Engineer: The target is an SCP2 domain-containing protein from Leptolyngbyaceae.

Target sequence: MKPWQIAIDEKELRNNLDENQRKILDQGSKLSSAERIEGIKILLELKETYWKTVGEKNPFVIQFCITDEPSESWYVKVDKEGGLAAQGTYSSEKPPTVTWTSDFADLERTFQGIVPAKLDIVGDRNILKTFFAALYQSSPYSS

Starting binder: MDKKLLNKVVKEVLEPIEDPYFRENVRIRIVIHAVLDKEEFDKNPEKYAKELVKIFKKYVKKELKLMKQ

Modelled complex:
Amino acid sequence: MKPWQIAIDEKELRNNLDENQRKILDQGSKLSSAERIEGIKILLELKETYWKTVGEKNPFVIQFCITDEPSESWYVKVDKEGGLAAQGTYSSEKPPTVTWTSDFADLERTFQGIVPAKLDIVGDRNILKTFFAALYQSSPYSS
Amino acid sequence: MDKKLLNKVVKEVLEPIEDPYFRENVRIRIVIHAVLDKEEFDKNPEKYAKELVKIFKKYVKKELKLMKQ
């Protein structure tokens, strides 16, 4: 698939979003966890085939633990059926592949490209690098 | 983490980018990449910064070329 074909698909998906969903994607850095999760779900759907391929080869779970607001914690799971994002703590016999622990403000700072004051990461950091690279593609042509 | 050096990396990589949406996403990616690599960055900041510039300039050049097509 050529990069501009991905760009065309992304624009078509954005055009089919309602106004609230489009606002969520465009706001970025001012989101609650629920709004962040919805934006991430949309982005996972945009590249569904990519995430299914990744998940089939190397399934993973990223847990975001929010220390000052534990109810705002959320996770991303990628497996052979694609990617999903959900509020809460991932509960399974296996621990998350990587766990991000910070307060709410430092999570938001990092998503805004601001160096967090305190961030603890346990597990496979390369999963986070790959996830953020795919998530923050500023151009559809970079896939 | 040497934030001044990181900002210098960002400024250098972003220099050829005119589109504000692309600029902001590249800026965010650079910072997140460095944050996730904090230990390597802190070990040898100048060497890491040079590698970061190299990686992201290559990415930006590829993306700008694709945008023309």

Analyst: All the structures and effects discussed here are model predictions, and none has been tested by experiment.

Engineer: What does V35->F do? V35, in the binder's second helix, rests against target loop residues V115 and P116.

Analyst: Predicted binding is weaker, so the starting design remains the current lead. The phenylalanine keeps both contacts and reaches the target's L119, but the binder shifts. The larger side chain may fit only by displacing the helix.

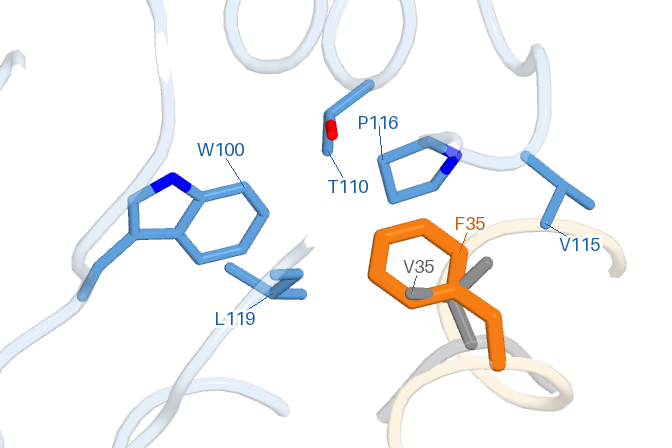
V35->F near target V115, P116 and L119, with the old side chain in gray, the new one in orange and target residues in blue. In every panel, a dashed line is a polar contact in that particular model; only those that persist from model to model count as bonds in the text.

Engineer: What about L36->Q with E63->Y? L36 lies against the target's L128 and K129, while E63, in the binder's third helix, hydrogen-bonds to target S139.

Analyst: Predicted affinity is much lower, and the pair is dropped. The binder has no reliable placement, so new contacts can't be read. A polar amide may suit leucine's nonpolar surroundings poorly, and tyrosine removes a carboxylate from a hydrogen bond. Either could be responsible.

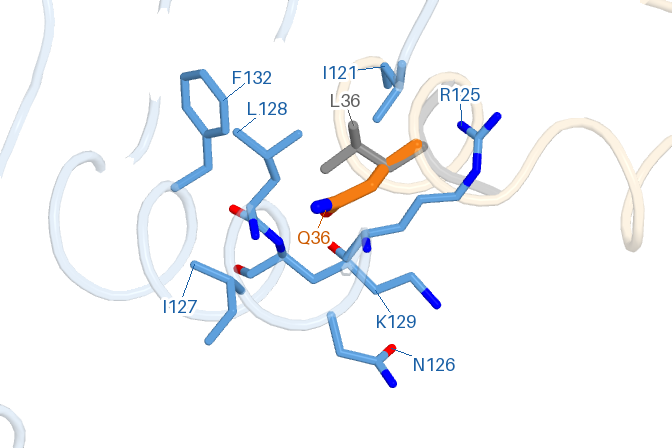
L36->Q overlaid on the earlier pose, near target L128, K129 and F132.

Engineer: E39, in the second helix, only grazes the target's R125. How does E39->K fare?

Analyst: It is predicted to destabilize the complex greatly and is not kept. K39 finds no lasting partner, the binder moves, and its D37 now packs against target K129. A positive charge near R125 and K129 may be repelled even without direct contact.

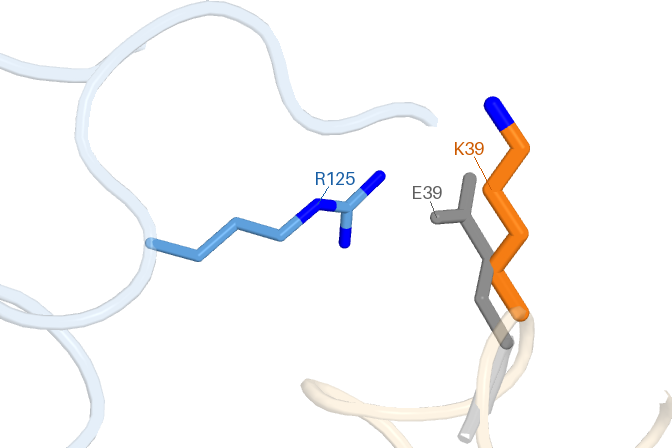
E39->K beside target R125.

Engineer: Take M1->F with V31->F. The binder's N-terminal methionine touches target V115, and V31, in the second helix, sits against target G113 and I114.

Analyst: The predicted effect is strongly negative, and neither mutation stays. No dependable pose emerges. V31 lies close to the target's loop, where a ring might lack room, but its effect can't be separated from that of M1->F.

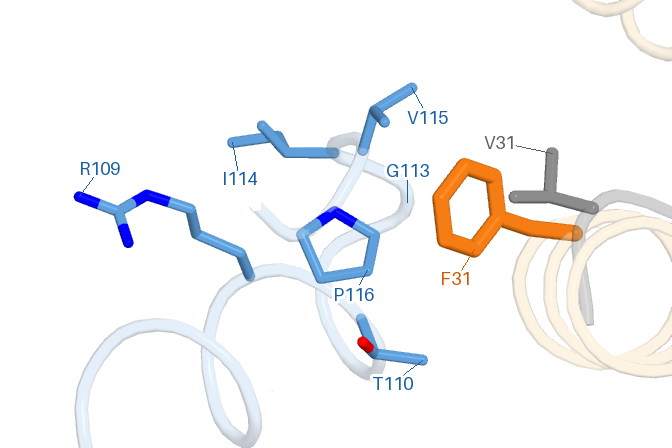
V31->F near target G113, I114 and V115.

Engineer: And K8->E with E39->D? K8, in the first helix, has no stable target contact, and E39 has just that light touch on target R125.

Analyst: Predicted binding is stronger, and this design becomes the current lead. Neither new residue holds a steady contact, but the binder shifts and its N25 meets target Y136. Unlike lysine, aspartate keeps position 39 negative, which may suit the basic target residues nearby. The contacts don't show which mutation helps.

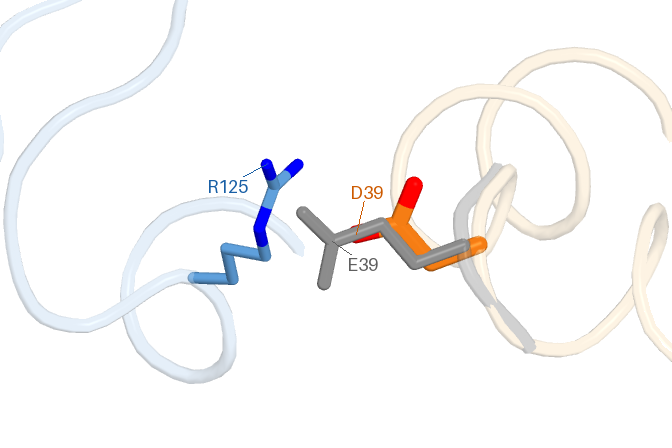
E39->D beside target R125.

Engineer: In this new background, V35 still touches the target's V115 and P116. What happens with V35->F now?

Analyst: It is again predicted to be deleterious, so valine stays. The ring touches target W100 and L119 as well as both old partners, and the pose moves. Reaching more hydrophobic residues apparently fails to repay the cost of accommodating the ring.

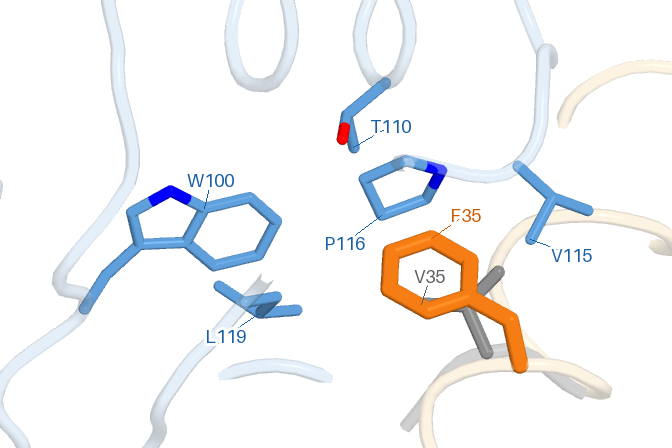
V35->F near target W100, V115, P116 and L119.

Engineer: Suppose V35->F comes with M67->K. V35 has those same two partners, and M67, near the end of the third helix, has no steady one in the current lead.

Analyst: Predicted affinity falls sharply, and the current lead stands. The binder's position becomes uncertain. Phenylalanine alone is already unfavorable and probably contributes, but nothing in the contacts explains why the pair loses more.

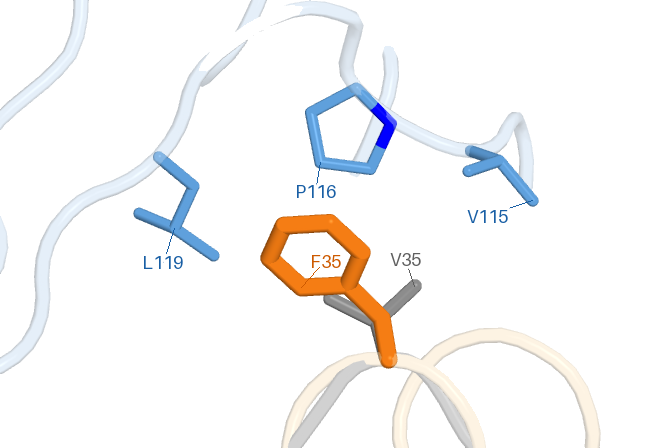
V35->F overlaid on the earlier pose, near target V115, P116 and L119.

Engineer: What about I28->L? This isoleucine in the second helix fits against the target's Q112, G113 and Y136.

Analyst: Predicted binding is far weaker, so I28 is retained. The variant has no convincing bound pose. Leucine has the same size and similar hydrophobicity but branches one carbon farther from the backbone, which suggests that this site depends on side-chain shape.

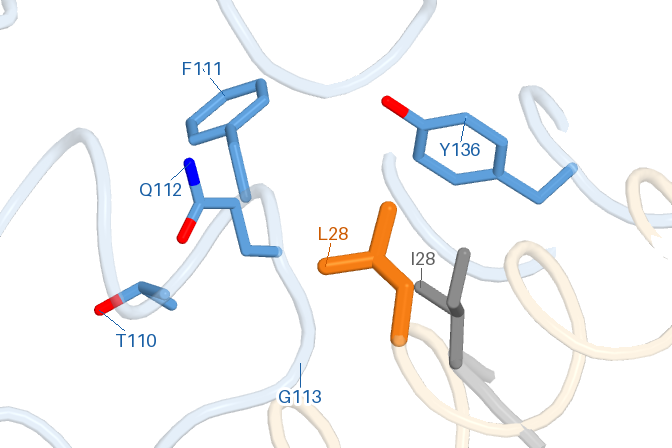
I28->L near target Q112, G113 and Y136.

Engineer: Consider Y21->F with R29->K, both in the second helix. Y21 currently touches target E10. R29 lies against target A133 and S138 and hydrogen-bonds to the backbone of S138.

Analyst: The pair is predicted to be strongly deleterious and is discarded. F21 has no stable partner, and K29 only brushes target Y136 and Q137. As the binder shifts, its Y59 meets target P140, but its N25 and I28 both lose Y136. Arginine's broad hydrogen-bonding group may be hard to replace, though the missing tyrosine hydroxyl could matter too.

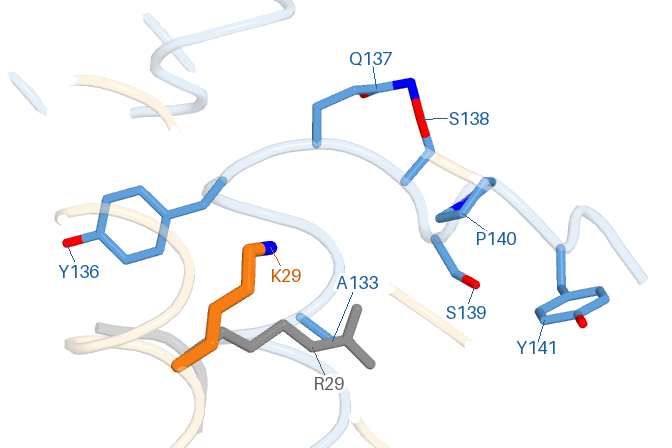
R29->K near target A133, Y136, Q137 and S138.

Engineer: K3, in the first helix, leans on the target's V115. What does K3->R give?

Analyst: The predicted effect is negative, and lysine stays. Arginine touches the same valine, with a shift in pose. Its bulkier tip gains no polar partner, but the contacts offer no clear reason for the loss.

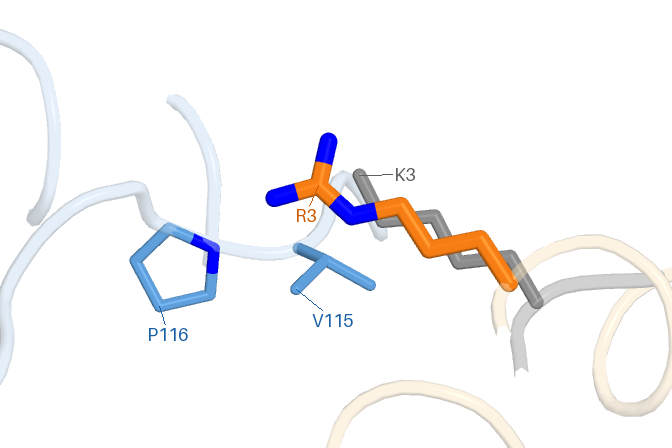
K3->R near target V115 and P116.

Engineer: How does M67->K behave alone, given that the methionine has no consistent target contact?

Analyst: It is predicted to be neutral, and the current lead is unchanged. The pose shifts, and lysine just skims the target's terminal S142 and S143. This position seems peripheral enough to accept a charge, making lysine alone an unlikely cause of the earlier loss with V35->F.

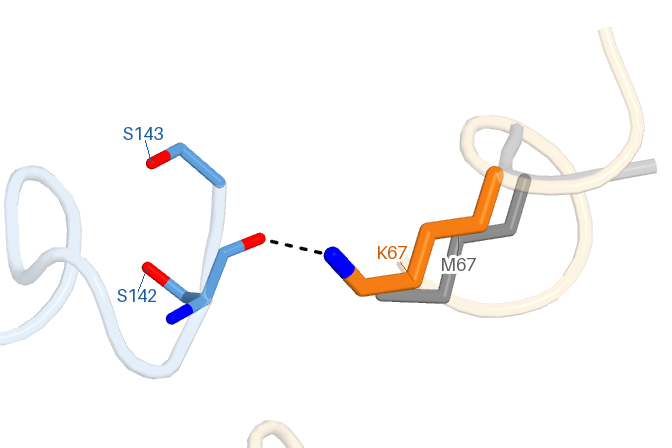
M67->K near target S142 and S143, with the old binder overlaid on the new pose.

Engineer: What of Y21->K with L36->N? Y21 rests on target E10, and L36 on target L128 and K129.

Analyst: Predicted affinity is far lower, so both are rejected. No trustworthy pose remains. As in the design with glutamine, a polar amide at 36 may fail to cover the nonpolar surface of L128 and the K129 stalk. Losing the ring at 21 is another possible cause.

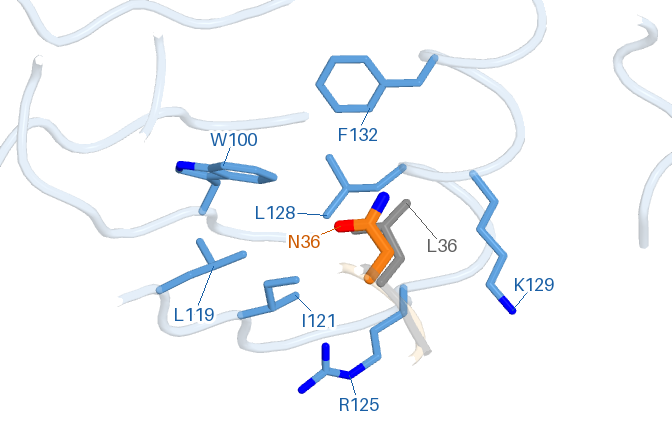
L36->N overlaid on the earlier pose, near target L128, K129 and F132.

Engineer: And F22->N with L36->Y? F22, early in the second helix, has no regular target partner, while L36 again starts against target L128 and K129.

Analyst: Together they are predicted to destabilize the complex severely, and the current lead holds. The binder can't be placed with confidence. Tyrosine may be too bulky at 36, or losing F22 may disturb the binder's own packing. Every replacement of L36 so far comes with a second mutation, so the case for leucine is suggestive only.

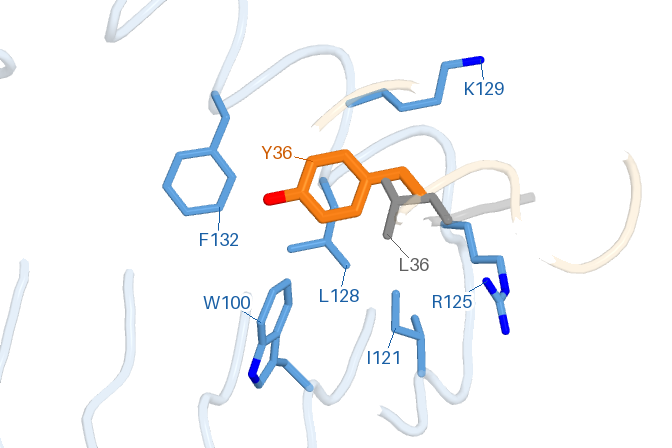
L36->Y near target I121, L128, K129 and F132.

Engineer: I55 sits in the third helix without any steady target contact. What comes of I55->K?

Analyst: Predicted affinity is higher, and K55 joins the current lead. The lysine has no lasting contact either, although the binder's H33 now packs against target K129. The benefit appears indirect, perhaps from a change in how the binder's helices settle, and the contacts don't establish a cause.

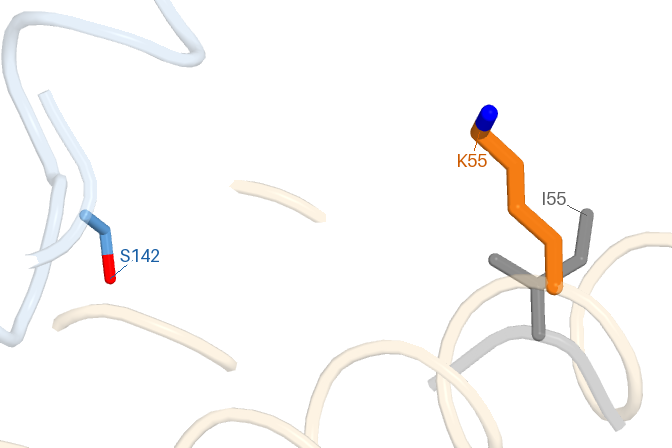
I55->K with target S142.

Engineer: Take D19->I with R29->Y. D19, in the loop before the second helix, has no stable hold on the target, and R29 now rests on target A133 and Y136.

Analyst: Predicted binding weakens, and neither is carried forward. The binder adopts a different pose. I19 touches target E10, R14 and L25 and makes a backbone hydrogen bond to E10. Y29 keeps target A133 but trades Y136 for K129. The new hydrophobic loop residue may draw the binder into a poorer arrangement, or removing arginine may loosen the original one.

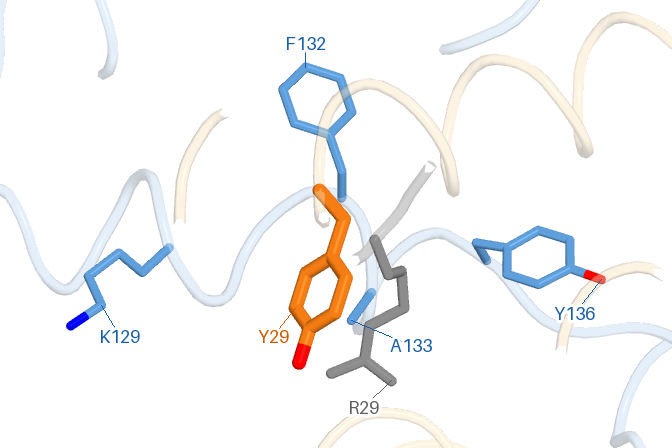
R29->Y near target K129, A133 and Y136.

Engineer: What about H33->F with M67->K? H33, in the second helix, lies against target K129, and M67 now touches target S138.

Analyst: This pair is predicted to stabilize the complex, making it the current lead. Both positions keep their partners. The binder shifts so that its Y21 meets target S138, S139 and P140, while its E63 loses a hydrogen bond to target S142. Phenylalanine may cover the lysine's hydrocarbon stalk better than histidine does. The earlier neutral result for M67->K points toward F33, but it comes from a different background, so the credit remains uncertain.

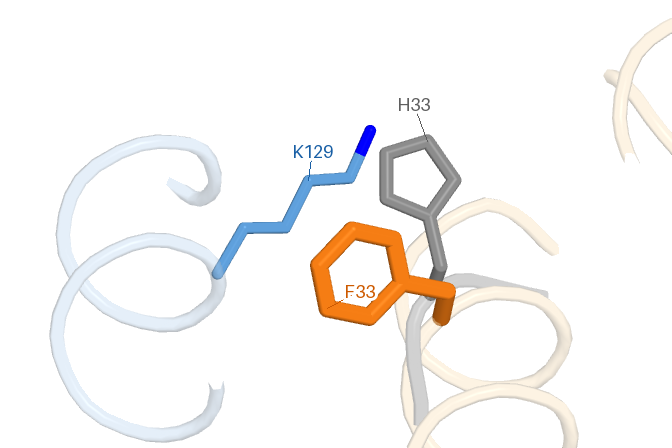
H33->F beside target K129.

Engineer: Now Y21->H with E63->D. Y21 contacts the target's G28, S138, S139 and P140, and E63 hydrogen-bonds to target S138.

Analyst: The predicted effect is negative, so Y21 and E63 remain. Neither replacement keeps a steady contact, the pose shifts, and the binder's R29 loses its hydrogen bond to the backbone of target Y136. Both side chains are shorter and may simply fall short of the target's C-terminal loop.

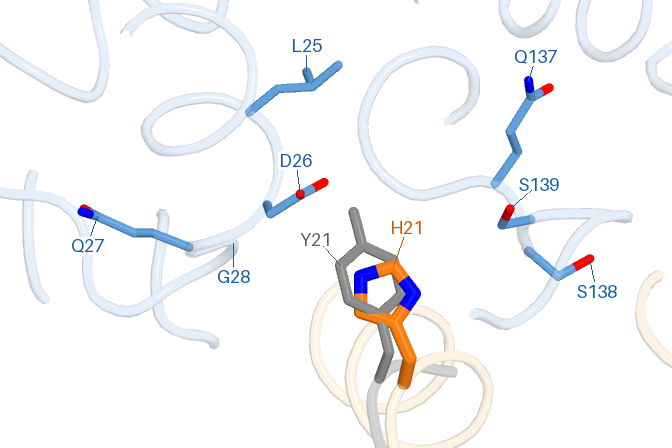
Y21->H near target G28, S138 and S139.

Engineer: D37, in the second helix, forms a salt bridge with target K129. How does D37->E compare?

Analyst: Predicted binding is much weaker, and aspartate is kept. Glutamate preserves the salt bridge and also packs against K129, yet the binder's R29 loses its hydrogen bond to the target's Y136 backbone. The extra methylene may strain the local geometry, though these contact changes hardly account for so large a loss.

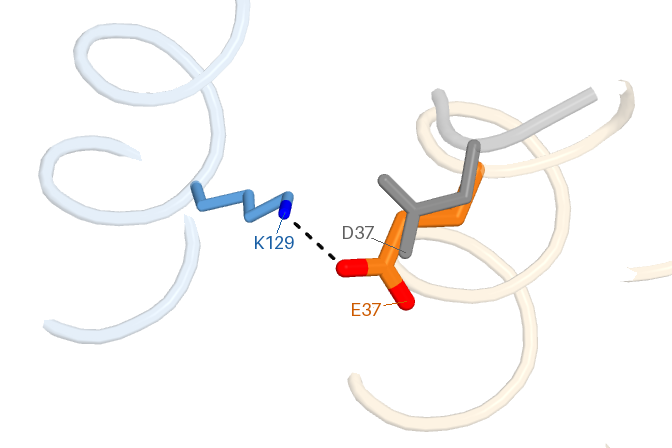
D37->E beside target K129.

Engineer: What happens with I32->T and F33->Y? I32, in the middle of the second helix, nestles against target T110, F132 and Y136, and F33 lies on target K129.

Analyst: Predicted affinity drops steeply, and the pair is not adopted. T32 still touches F132 and Y136 and forms hydrogen bonds with Y136 and the T110 backbone, while Y33 stays on K129. The binder shifts, its N25 gaining target S142 and its V31 gaining target I114, but its Y21 loses target S138, S139 and P140. The new hydrogen bonds may not make up for putting a smaller, polar residue against aromatic rings, although the hydroxyl at 33 could share the blame.

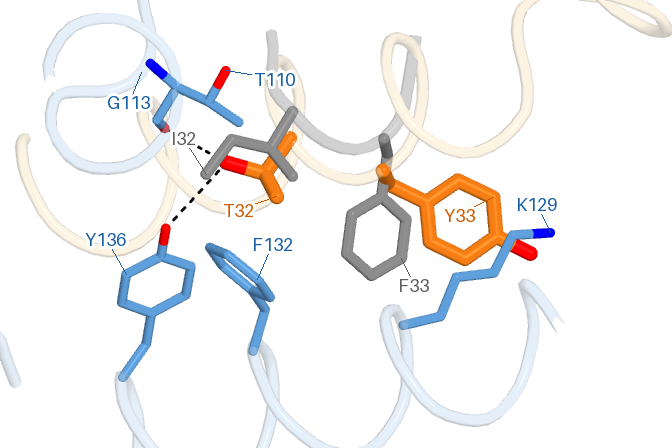
I32->T and F33->Y near target T110, K129, F132 and Y136.

Engineer: Which design comes out best overall?

Analyst: The one carrying K8->E, H33->F, E39->D, I55->K and M67->K. Its predicted binding is far stronger than that of the starting design, and its interface is modelled with confidence.

Final binder: MDKKLLNEVVKEVLEPIEDPYFRENVRIRIVIFAVLDKDEFDKNPEKYAKELVKKFKKYVKKELKLKKQ

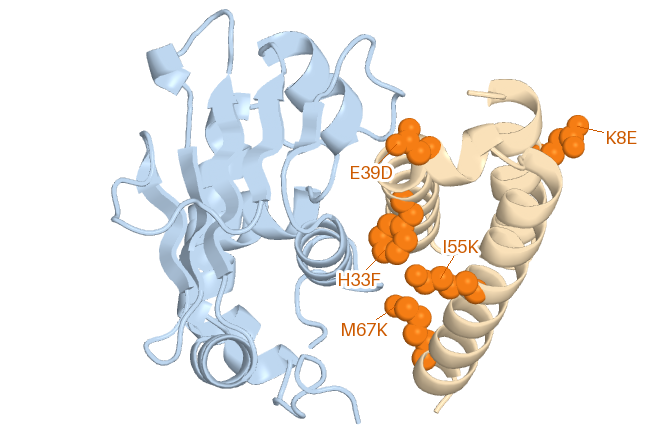
The whole final complex, with the target in pale blue, the binder in pale orange and side chains that differ from the start as orange spheres.

Engineer: What does this target want from a binder?

Analyst: The predictions favor a helix with a closely fitted hydrophobic face. Binder I28 and I32 sit by target Y136, with I32 also on F132. V31 and V35 follow the target loop from G113 to P116, which M1 and K3 also touch at V115, and L36 covers target L128 and K129. The clearest preferences are isoleucine over leucine at 28 and valine over phenylalanine at 35. Support for the residues at 31, 32 and 36 comes from paired mutations and is less direct.

Around that face, the favored design flanks target K129 with phenylalanine at 33 and a short aspartate at 37, and keeps an acidic residue at 39. Binder R27 hydrogen-bonds to the backbone of target Q112 and G113, and R29 and N25 to that of Y136 and Q137. A tyrosine at 21 and a glutamate at 63 reach the target's C-terminal loop around S138.

The predictions argue against added bulk or polar groups on the hydrophobic face, against lysine at 39, and against assuming that a similar side chain or an extra contact is harmless. The gains come from designs that leave that face intact and change its rim or positions with no steady target contact.